# Design review: a nanobody against an Xcc1710-like domain

The binder covered a largely hydrophobic surface on an Xcc1710-like domain-containing protein from Pseudomonadota. The site included a strand with accessible backbone groups and a glutamate, a loop bearing arginine, leucine and phenylalanine, and parts of the neighboring helices. All structures here were generated by a model, and all effects on binding were predicted from them, not measured.

Target sequence: MKLHLDSTAGQYAFTSYGDGYVLVNGQRHERNLLVLPDRLQPDWLIGGFEDLTGAHFEALLQFAPDLVLLGTGSRLRFPQPGLYAGLMTRGIGVEIMDLGAACRTFNFLSAEGRRVAAALII

Starting nanobody (VHH): QVQLVESGGGLVQAGGSLRLSCAASGYTSNIHQVGWFRQAPGKEREGVAAMTVRLGLLLYADSVKGRFTISRDKGKNTVYLQMDSLKPEDTATYYCAAIVKDPSGELTQHWGQGTQVTVSS

Folding the sequences together gives this model.
């Protein structure tokens, strides 16, 4: 089999996480990060939770996720639902959780073959 | 309109237990996510425990794992927070919050008015 694991095997996973960081496939990230099984995009959001806008969520449509996990950092915080309502009306679920829960849930759902996007505030 | 009313707060000694209730009334047929939050004086409000209805997940802050349990009744009109092994650091106003989806897909966020929990040493 010549198809490498570099882009087609759903190979991104969180290997560790803690206060202010995650490891994706062993690589440390300390800035906000968007992770899909086949894509990793730093700085999907510049700033913190209070800087979220509807445009940040709308931009996630380009990745065609079935589900978005918003990791709100060390604390669970509920964003205004209007910010992500557009995803929900298109049938894309949005689940709000802290950073650690988002990493664990991503790994579980991605391993089941779901196209989940973890949108993390770190 | 959805209204959330918390009850069950009070004064308790460290090591004690309390059970908070969040009674939901009004239109509650499509709750997307519900949870308990707390705010101590001079601190930011933080999530304590939550339920994701679609995924069926129970979420807990690290500071309360193993001590607090979120649950709901079969009618989904009341959500509980069982708080065991309470510490003075758990002293805060506790709020119930829910995200509700109406049939048109519009999401609204609702907060209760809070119930005080004070844990004395």
């Amino acid at each position: 089999m010549k198809l490498h694991l570099d882009s087609t095997a759903g190979q991104y996973a969180f290997t560790s996480y803690g206060d202010g960081y995650v490891l994706v496939n062993g690589q440390r990230h300390e800035r906000n990060l968007l992770v899909l099984p086949d894509r990793l995009q730093p700085d999907w959001l510049i700033g913190g939770f209070e800087d979220l806008t509807g445009a940040h969520f709308e931009a996630l449509l380009q990745f065609a996720p079935d589900l978005v996990l918003l990791g709100t950092g060390s604390r669970l915080r509920f964003p205004q639902p209007g910010l992500y309502a557009g995803l929900m009306t298109r049938g894309i679920g949005v689940e709000i959780m802290d950073l650690g829960a988002a990493c664990r849930t991503f790994n579980f759902l991605s391993a089941e073959g779901r196209r989940v996007a973890a949108a993390l505030i770190i | 309109q959805v209204q959330l009313v918390e009850s069950g707060g009070g004064l308790v000694q460290a090591g004690g237990s309390l059970r908070l209730s969040c009674a939901a009334s009004g239109y509650t047929s499509n709750i997307h996510q519900v949870g308990w939050f707390r705010q101590a004086p001079g601190k930011e409000r933080e999530g304590v425990a939550a339920m994701t209805v679609r995924l069926g997940l129970l979420l807990y802050a690290d500071s309360v794992k193993g001590r607090f349990t979120i649950s709901r009744d079969k009618g989904k009109n009341t959500v509980y927070l069982q708080m065991d092994s309470l510490k003075p650091e758990d002293t805060a106003t506790y709020y119930c919050a829910a995200i509700v989806k109406d049939p048109s897909g519009e999401l609204t966020q609702h907060w209760g008015q809070g119930t005080q929990v004070t844990v004395s040493s």

Residues are numbered sequentially along each chain, not by an antibody scheme. At the start, the binder's CDR1 hydrogen-bonded to the backbone of target Val94 and Ile96, and CDR2 lay against Leu67, Glu95, Met97 and Thr105. CDR3 covered target Phe78 and the helix from Pro81 to Met88, while the framework met Arg75, Leu76 and Phe78. Each step changed the parent, meaning the best design up to that point.

## 1. T52Y

Binder Thr52, in CDR2, only grazed target Glu95. Changing it to tyrosine brought a large predicted loss, and the starting design remained the parent. The model could not place the variant with confidence, so no new contacts could be read. The ring may have been too large for the space beside the target strand.

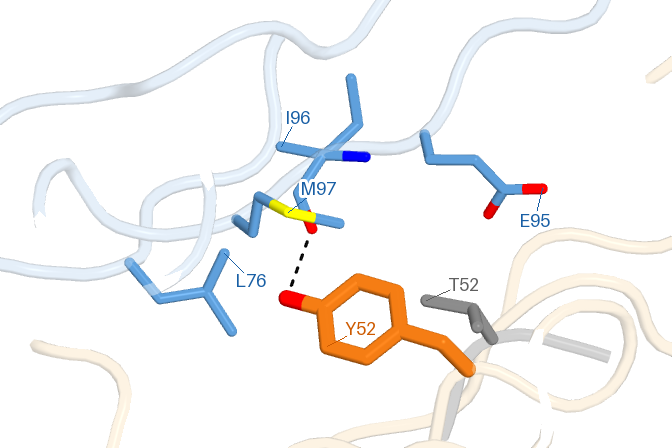
Close-up of T52Y, with the old side chain in gray, the new one in orange, and target Leu76, Glu95, Ile96 and Met97 in blue. Here and below, any dashes link polar atoms that lie close in one sampled model; the text follows the consensus of the predictions, so the two can differ.

## 2. A97F

Ala97, at the base of the binder's CDR3, rested against target Phe78. With phenylalanine there, the design was far less likely to bind, by the model, and was dropped. No reliable binding geometry emerged. Binder Gln33, Phe37 and Ile99 already surrounded the target ring, which probably left room for a methyl group but not another aromatic.

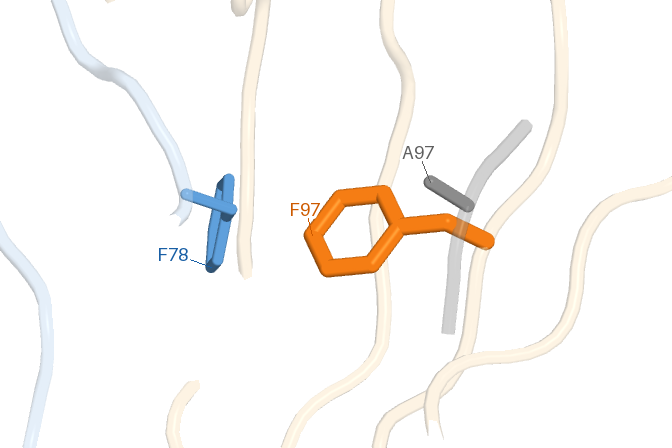
The A97F change beside target Phe78.

## 3. Q33M+E106V

In CDR1, binder Gln33 lay against target Phe78 and Ile96 and hydrogen-bonded to the Ile96 backbone. Binder Glu106, in CDR3, had no lasting contact. The pair of changes came out behind in the prediction and was not kept.

Met33 preserved the packing but lost the hydrogen bond, Val106 found no steady partner, and binder Ile99 lost contact with target Pro81. Leaving a backbone group without its amide partner was a plausible cost, although neither change was tested alone.

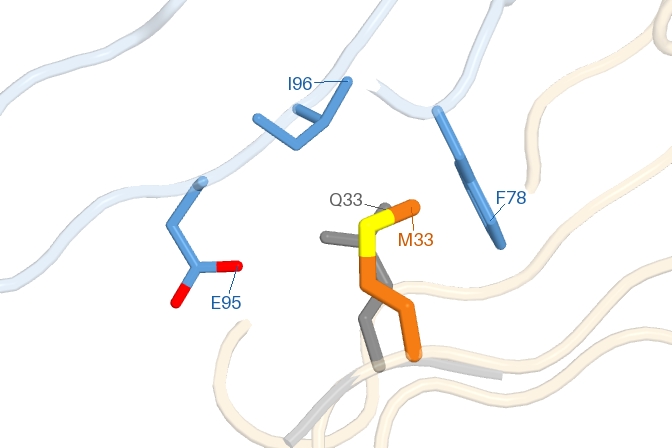
The Q33M change with target Phe78, Glu95 and Ile96.

## 4. I99V

Binder Ile99, in CDR3, spanned target Phe78 and Pro81. Trimming it to valine was predicted to weaken binding, so isoleucine stayed. Val99 still reached Pro81 but no longer met Phe78, suggesting that the one extra carbon had supplied useful packing against the ring.

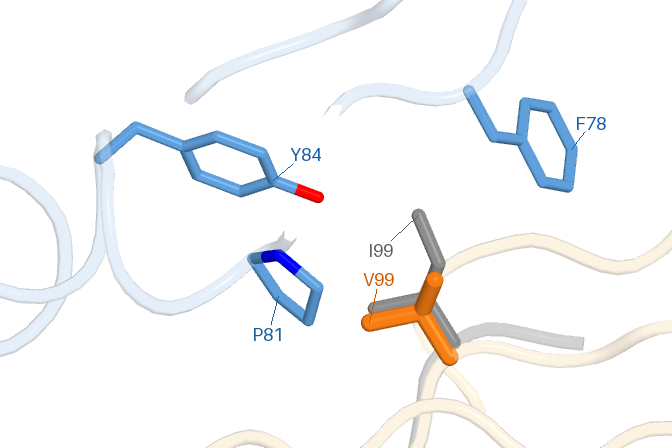
The I99V change near target Phe78, Pro81 and Tyr84.

## 5. I99Y

The same isoleucine, in contact with target Phe78 and Pro81, became tyrosine. This was expected to hurt badly, and the parent stood. The variant had no dependable placement on the target. Taken with the valine result, this pointed to a space that isoleucine filled and a long, rigid phenol overfilled.

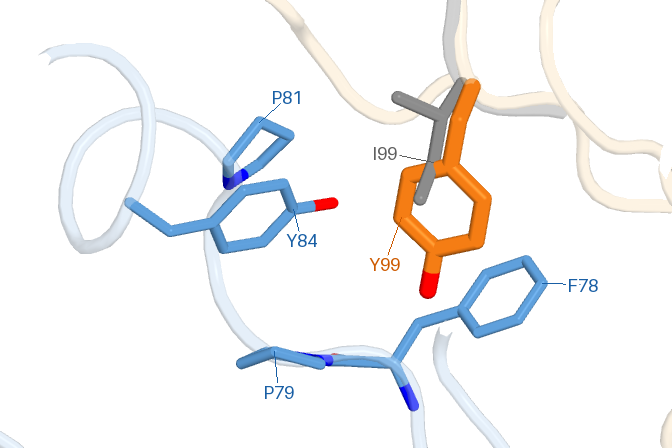
The I99Y variant laid onto the earlier design's pose, with target Phe78, Pro79, Pro81 and Tyr84.

## 6. R54L+V100I

Binder Arg54, in CDR2, brushed target Gly91, Ile92, Gly93 and Glu95, while Val100, in CDR3, made no consistent contact. Together the changes gave a predicted gain, and both were carried forward.

Leu54 settled against target Gly93 and Glu95, and its backbone hydrogen-bonded to Glu95. Binder Thr52 and the Leu55 backbone also gained hydrogen bonds to that glutamate, and Leu55 reached target Leu109. Ile100 remained without a steady contact. Leucine appeared to seat the loop more closely than arginine had, despite giving up a complementary charge. The new contacts clustered in CDR2, but the paired changes left the credit unassigned.

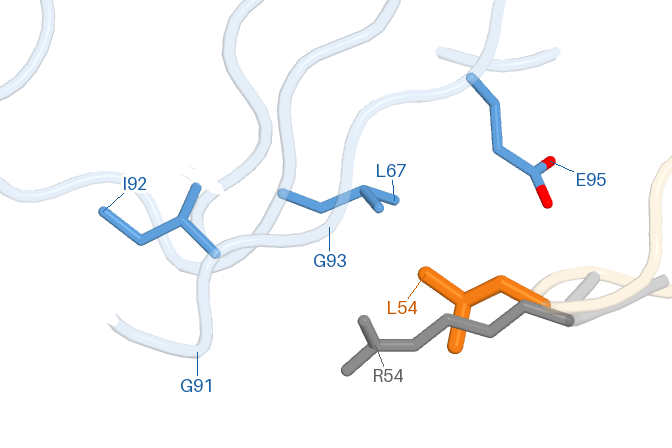
The R54L change with target Leu67, Gly91, Ile92, Gly93 and Glu95.

## 7. V53K

Val53, in the binder's CDR2, made only glancing contact with target Glu95. Lysine here was predicted to strengthen binding, and the variant became the parent. Lys53 hydrogen-bonded to Glu95 through its backbone, with no salt bridge seen. The benefit may therefore have come from loop geometry, perhaps helped by a positive charge near the glutamate.

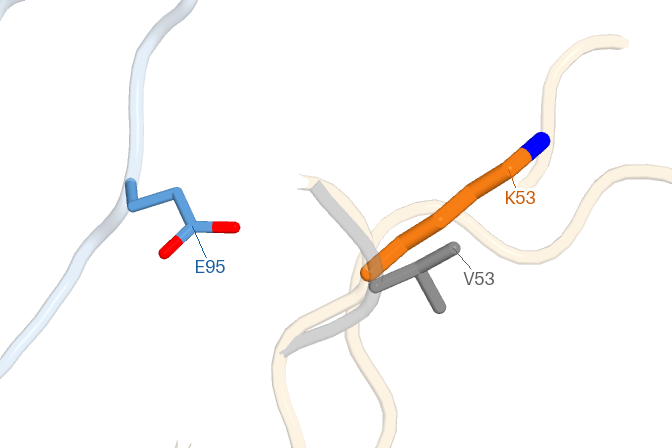
The V53K change beside target Glu95.

## 8. T52V+L55G

Binder Thr52 now touched and hydrogen-bonded to target Glu95. Binder Leu55 nestled against target Leu67, Glu95 and Leu109, with a backbone hydrogen bond to Glu95. Replacing both put the design far behind in the prediction, and it was discarded.

The model found no convincing pose. Valine lacks threonine's hydroxyl, and glycine removes a hydrophobic side chain while making the backbone more flexible. Either change, or both, could have unsettled CDR2.

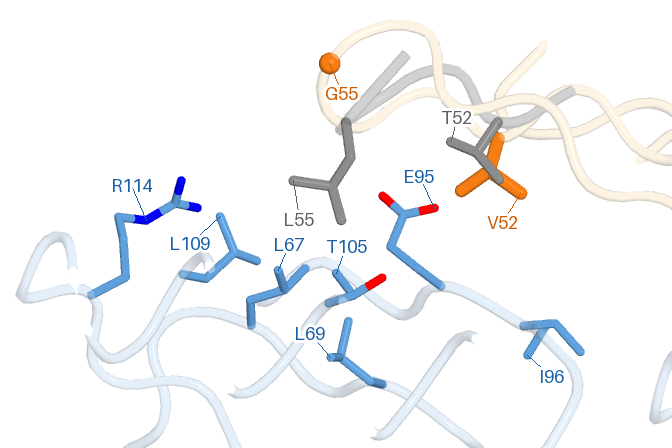
The T52V+L55G changes with target residues including Leu67, Glu95, Ile96 and Leu109.

## 9. L59F+I99F

Binder Leu59, in CDR2, leaned on target Met97, and binder Ile99 still spanned Phe78 and Pro81. Two phenylalanines produced a large predicted loss, so neither was kept. The complex could not be modelled with confidence. Crowding at position 99 would agree with the tyrosine result, but the effect of L59F on its own remained unknown.

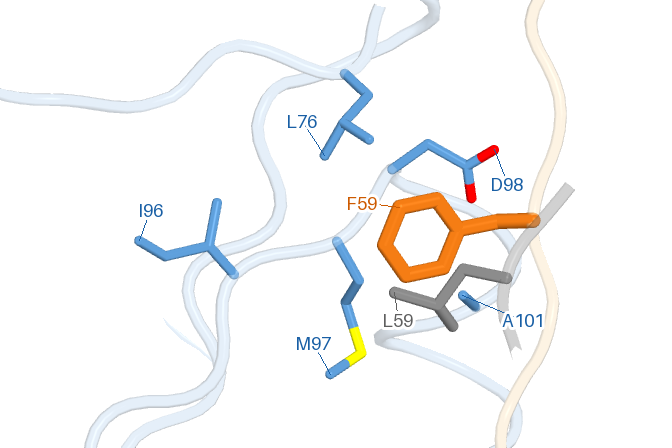
The L59F change with target Leu76, Ile96, Met97, Asp98 and Ala101.

## 10. K101I

Lys101, in the binder's CDR3, had no regular partner on the target. By the model, isoleucine made the design more likely to bind, and it entered the parent. Ile101 lightly touched target Met88, and binder Gln33 picked up contact with target Glu95. A nonpolar side chain may have suited the methionine's surroundings better than a charged one, though such small differences explained the result only partly.

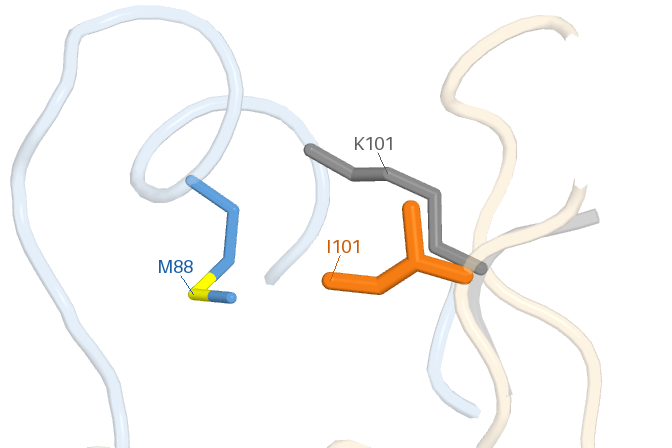
The K101I change near target Met88.

## 11. L57F

In this parent, binder Leu57 of CDR2 sat loosely against target Glu95, Met97 and Thr105. Phenylalanine was predicted to weaken binding greatly, and leucine was retained. The ring did pack against Thr105, while binder Gln33 lost its contact with Glu95. These contacts did not account for so large an effect, although the added bulk may have strained the fit nearby.

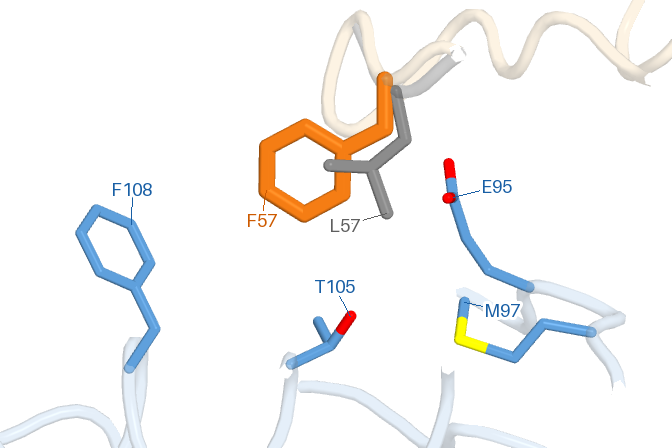
The L57F change with target Glu95, Met97, Thr105 and Phe108.

## 12. L55Y

Binder Leu55 contacted target Leu67, Glu95 and Leu109, and its backbone bonded to Glu95. The tyrosine variant came out far behind in the prediction and was set aside.

Tyr55 kept contact with both leucines and added a hydrogen bond to target Arg114, but lost its packing and backbone bond to Glu95. Binder Ile99 also came away from target Pro81. The longer side chain probably displaced this part of CDR2 from the glutamate, at a cost the new bond did not repay.

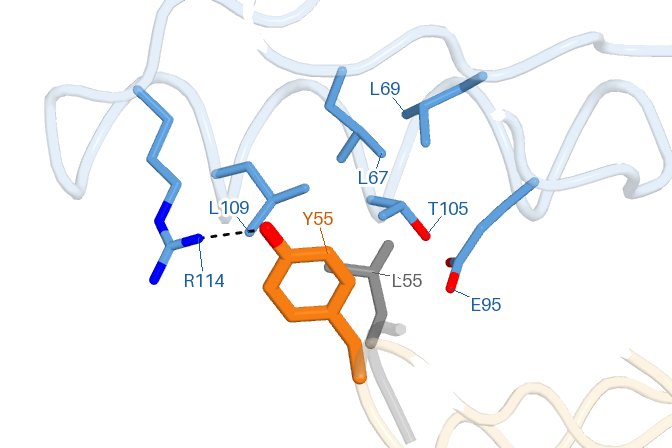
The L55Y change with target residues including Leu67, Glu95, Leu109 and Arg114.

## 13. L54K

Binder Leu54 lay over target Gly93 and Glu95 and made a backbone hydrogen bond to the latter. Lysine was expected to hurt, and the parent was unchanged.

Lys54 merely skimmed target Gly91, Gly93 and Glu95. The bonds to Glu95 from the backbone of binder residues 54 and 55 disappeared, as did the Gln33 contact with it and the bond from binder Gln109 to target Pro79. Lysine thus resembled the original arginine, suggesting that this position needed nonpolar packing more than positive charge.

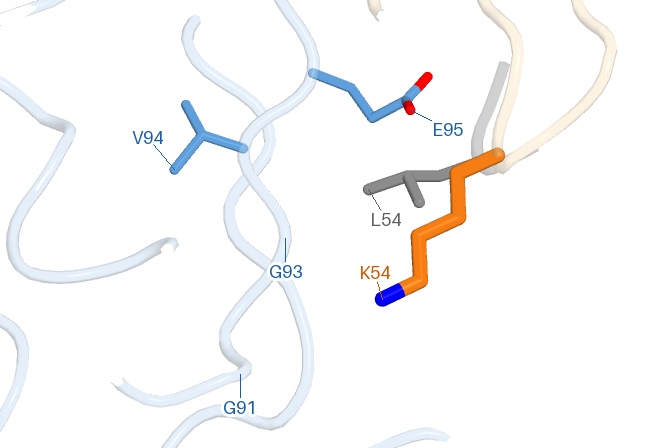
The L54K change with target Gly91, Gly93, Val94 and Glu95.

## 14. Q109M

Gln109, in the binder's CDR3, hydrogen-bonded to the backbone of target Pro79 and touched Pro81. Methionine left the prediction about level and was not adopted. Met109 gave up the bond but lay against target Phe78, Gln80 and Pro81, while binder Leu107 lost contact with Ala85. The broader packing seemed to offset what was lost.

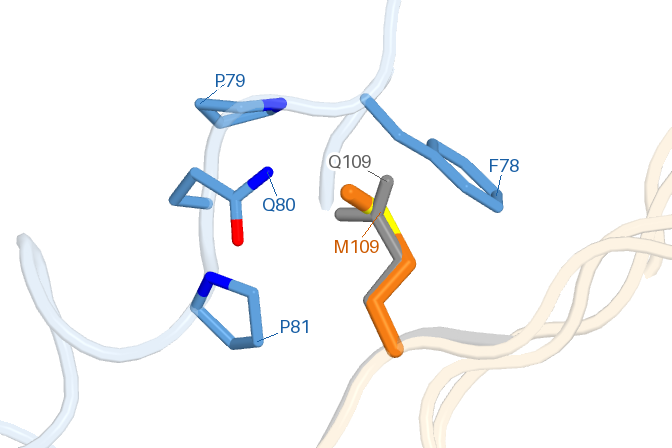
The Q109M change with target Phe78, Pro79, Gln80 and Pro81.

## 15. L107V

Binder Leu107, in CDR3, covered target Pro81, Tyr84, Ala85 and Met88. Shortening it to valine made little predicted difference, so the parent was kept.

Val107 held all of these contacts except Tyr84. Binder Ile101 gained packing on target Met88, and binder Gln109 on Phe78. Meanwhile, binder Gln33 lost target Glu95, Ile99 lost Pro81, and Gln109 lost its bond to Pro79. This part of the interface appeared able to trade one set of contacts for another.

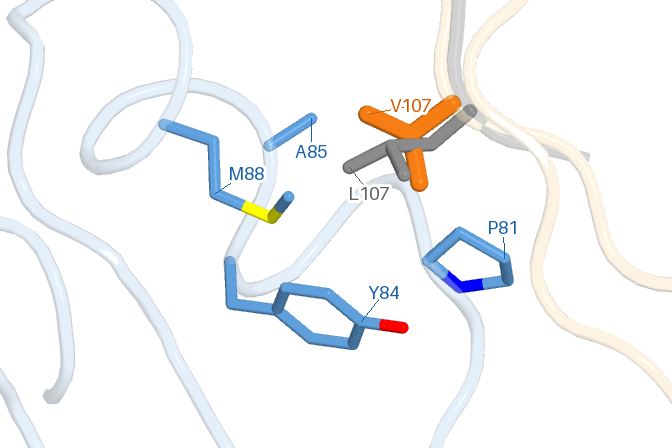
The L107V change with target Pro81, Tyr84, Ala85 and Met88.

## The resulting design

The best design came from step 10 and carried V53K+R54L+V100I+K101I. By the model, it was far more likely to bind than the starting nanobody.

Final sequence: QVQLVESGGGLVQAGGSLRLSCAASGYTSNIHQVGWFRQAPGKEREGVAAMTKLLGLLLYADSVKGRFTISRDKGKNTVYLQMDSLKPEDTATYYCAAIIIDPSGELTQHWGQGTQVTVSS

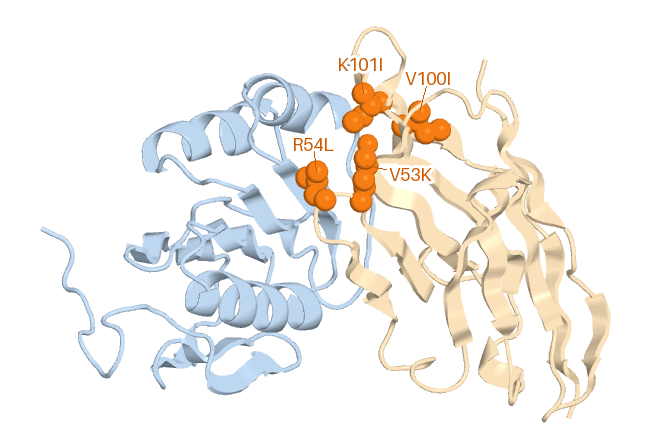
The whole final complex, with the target in pale blue, the binder in pale orange, and side chains that differ from the start as orange spheres.

## What this target wants from a binder

The predictions favored a CDR2 fitted closely around target Glu95, with hydrogen bonds from binder Thr52 and the backbone of residues 53 to 55. The preferred side chains were a small, hydroxyl-bearing threonine at 52, lysine at 53, and leucines at 54 and 55, the latter reaching target Leu67 and Leu109.

Around target Phe78, the favored arrangement had a small alanine at binder position 97, isoleucine at 99, and Gln33 bonded to the target strand. Isoleucine was preferred to lysine at binder position 101. Position 107 tolerated valine and position 109 methionine. Binder His32 and the framework contacts with target Arg75, Leu76 and Phe78 were present in both the starting and final designs but went untested, as did the like-charge pairing of binder Lys65 with target Arg104.

Above all, the predictions disfavored added aromatic bulk: single changes at binder positions 52, 55, 57, 97 and 99 each gave a large predicted loss. They also argued against shortening Ile99 or placing a long, positive side chain at 54. Removing the polar groups of Gln33 or Thr52, or the side chain of Leu55, also looked risky, though that evidence came from paired changes.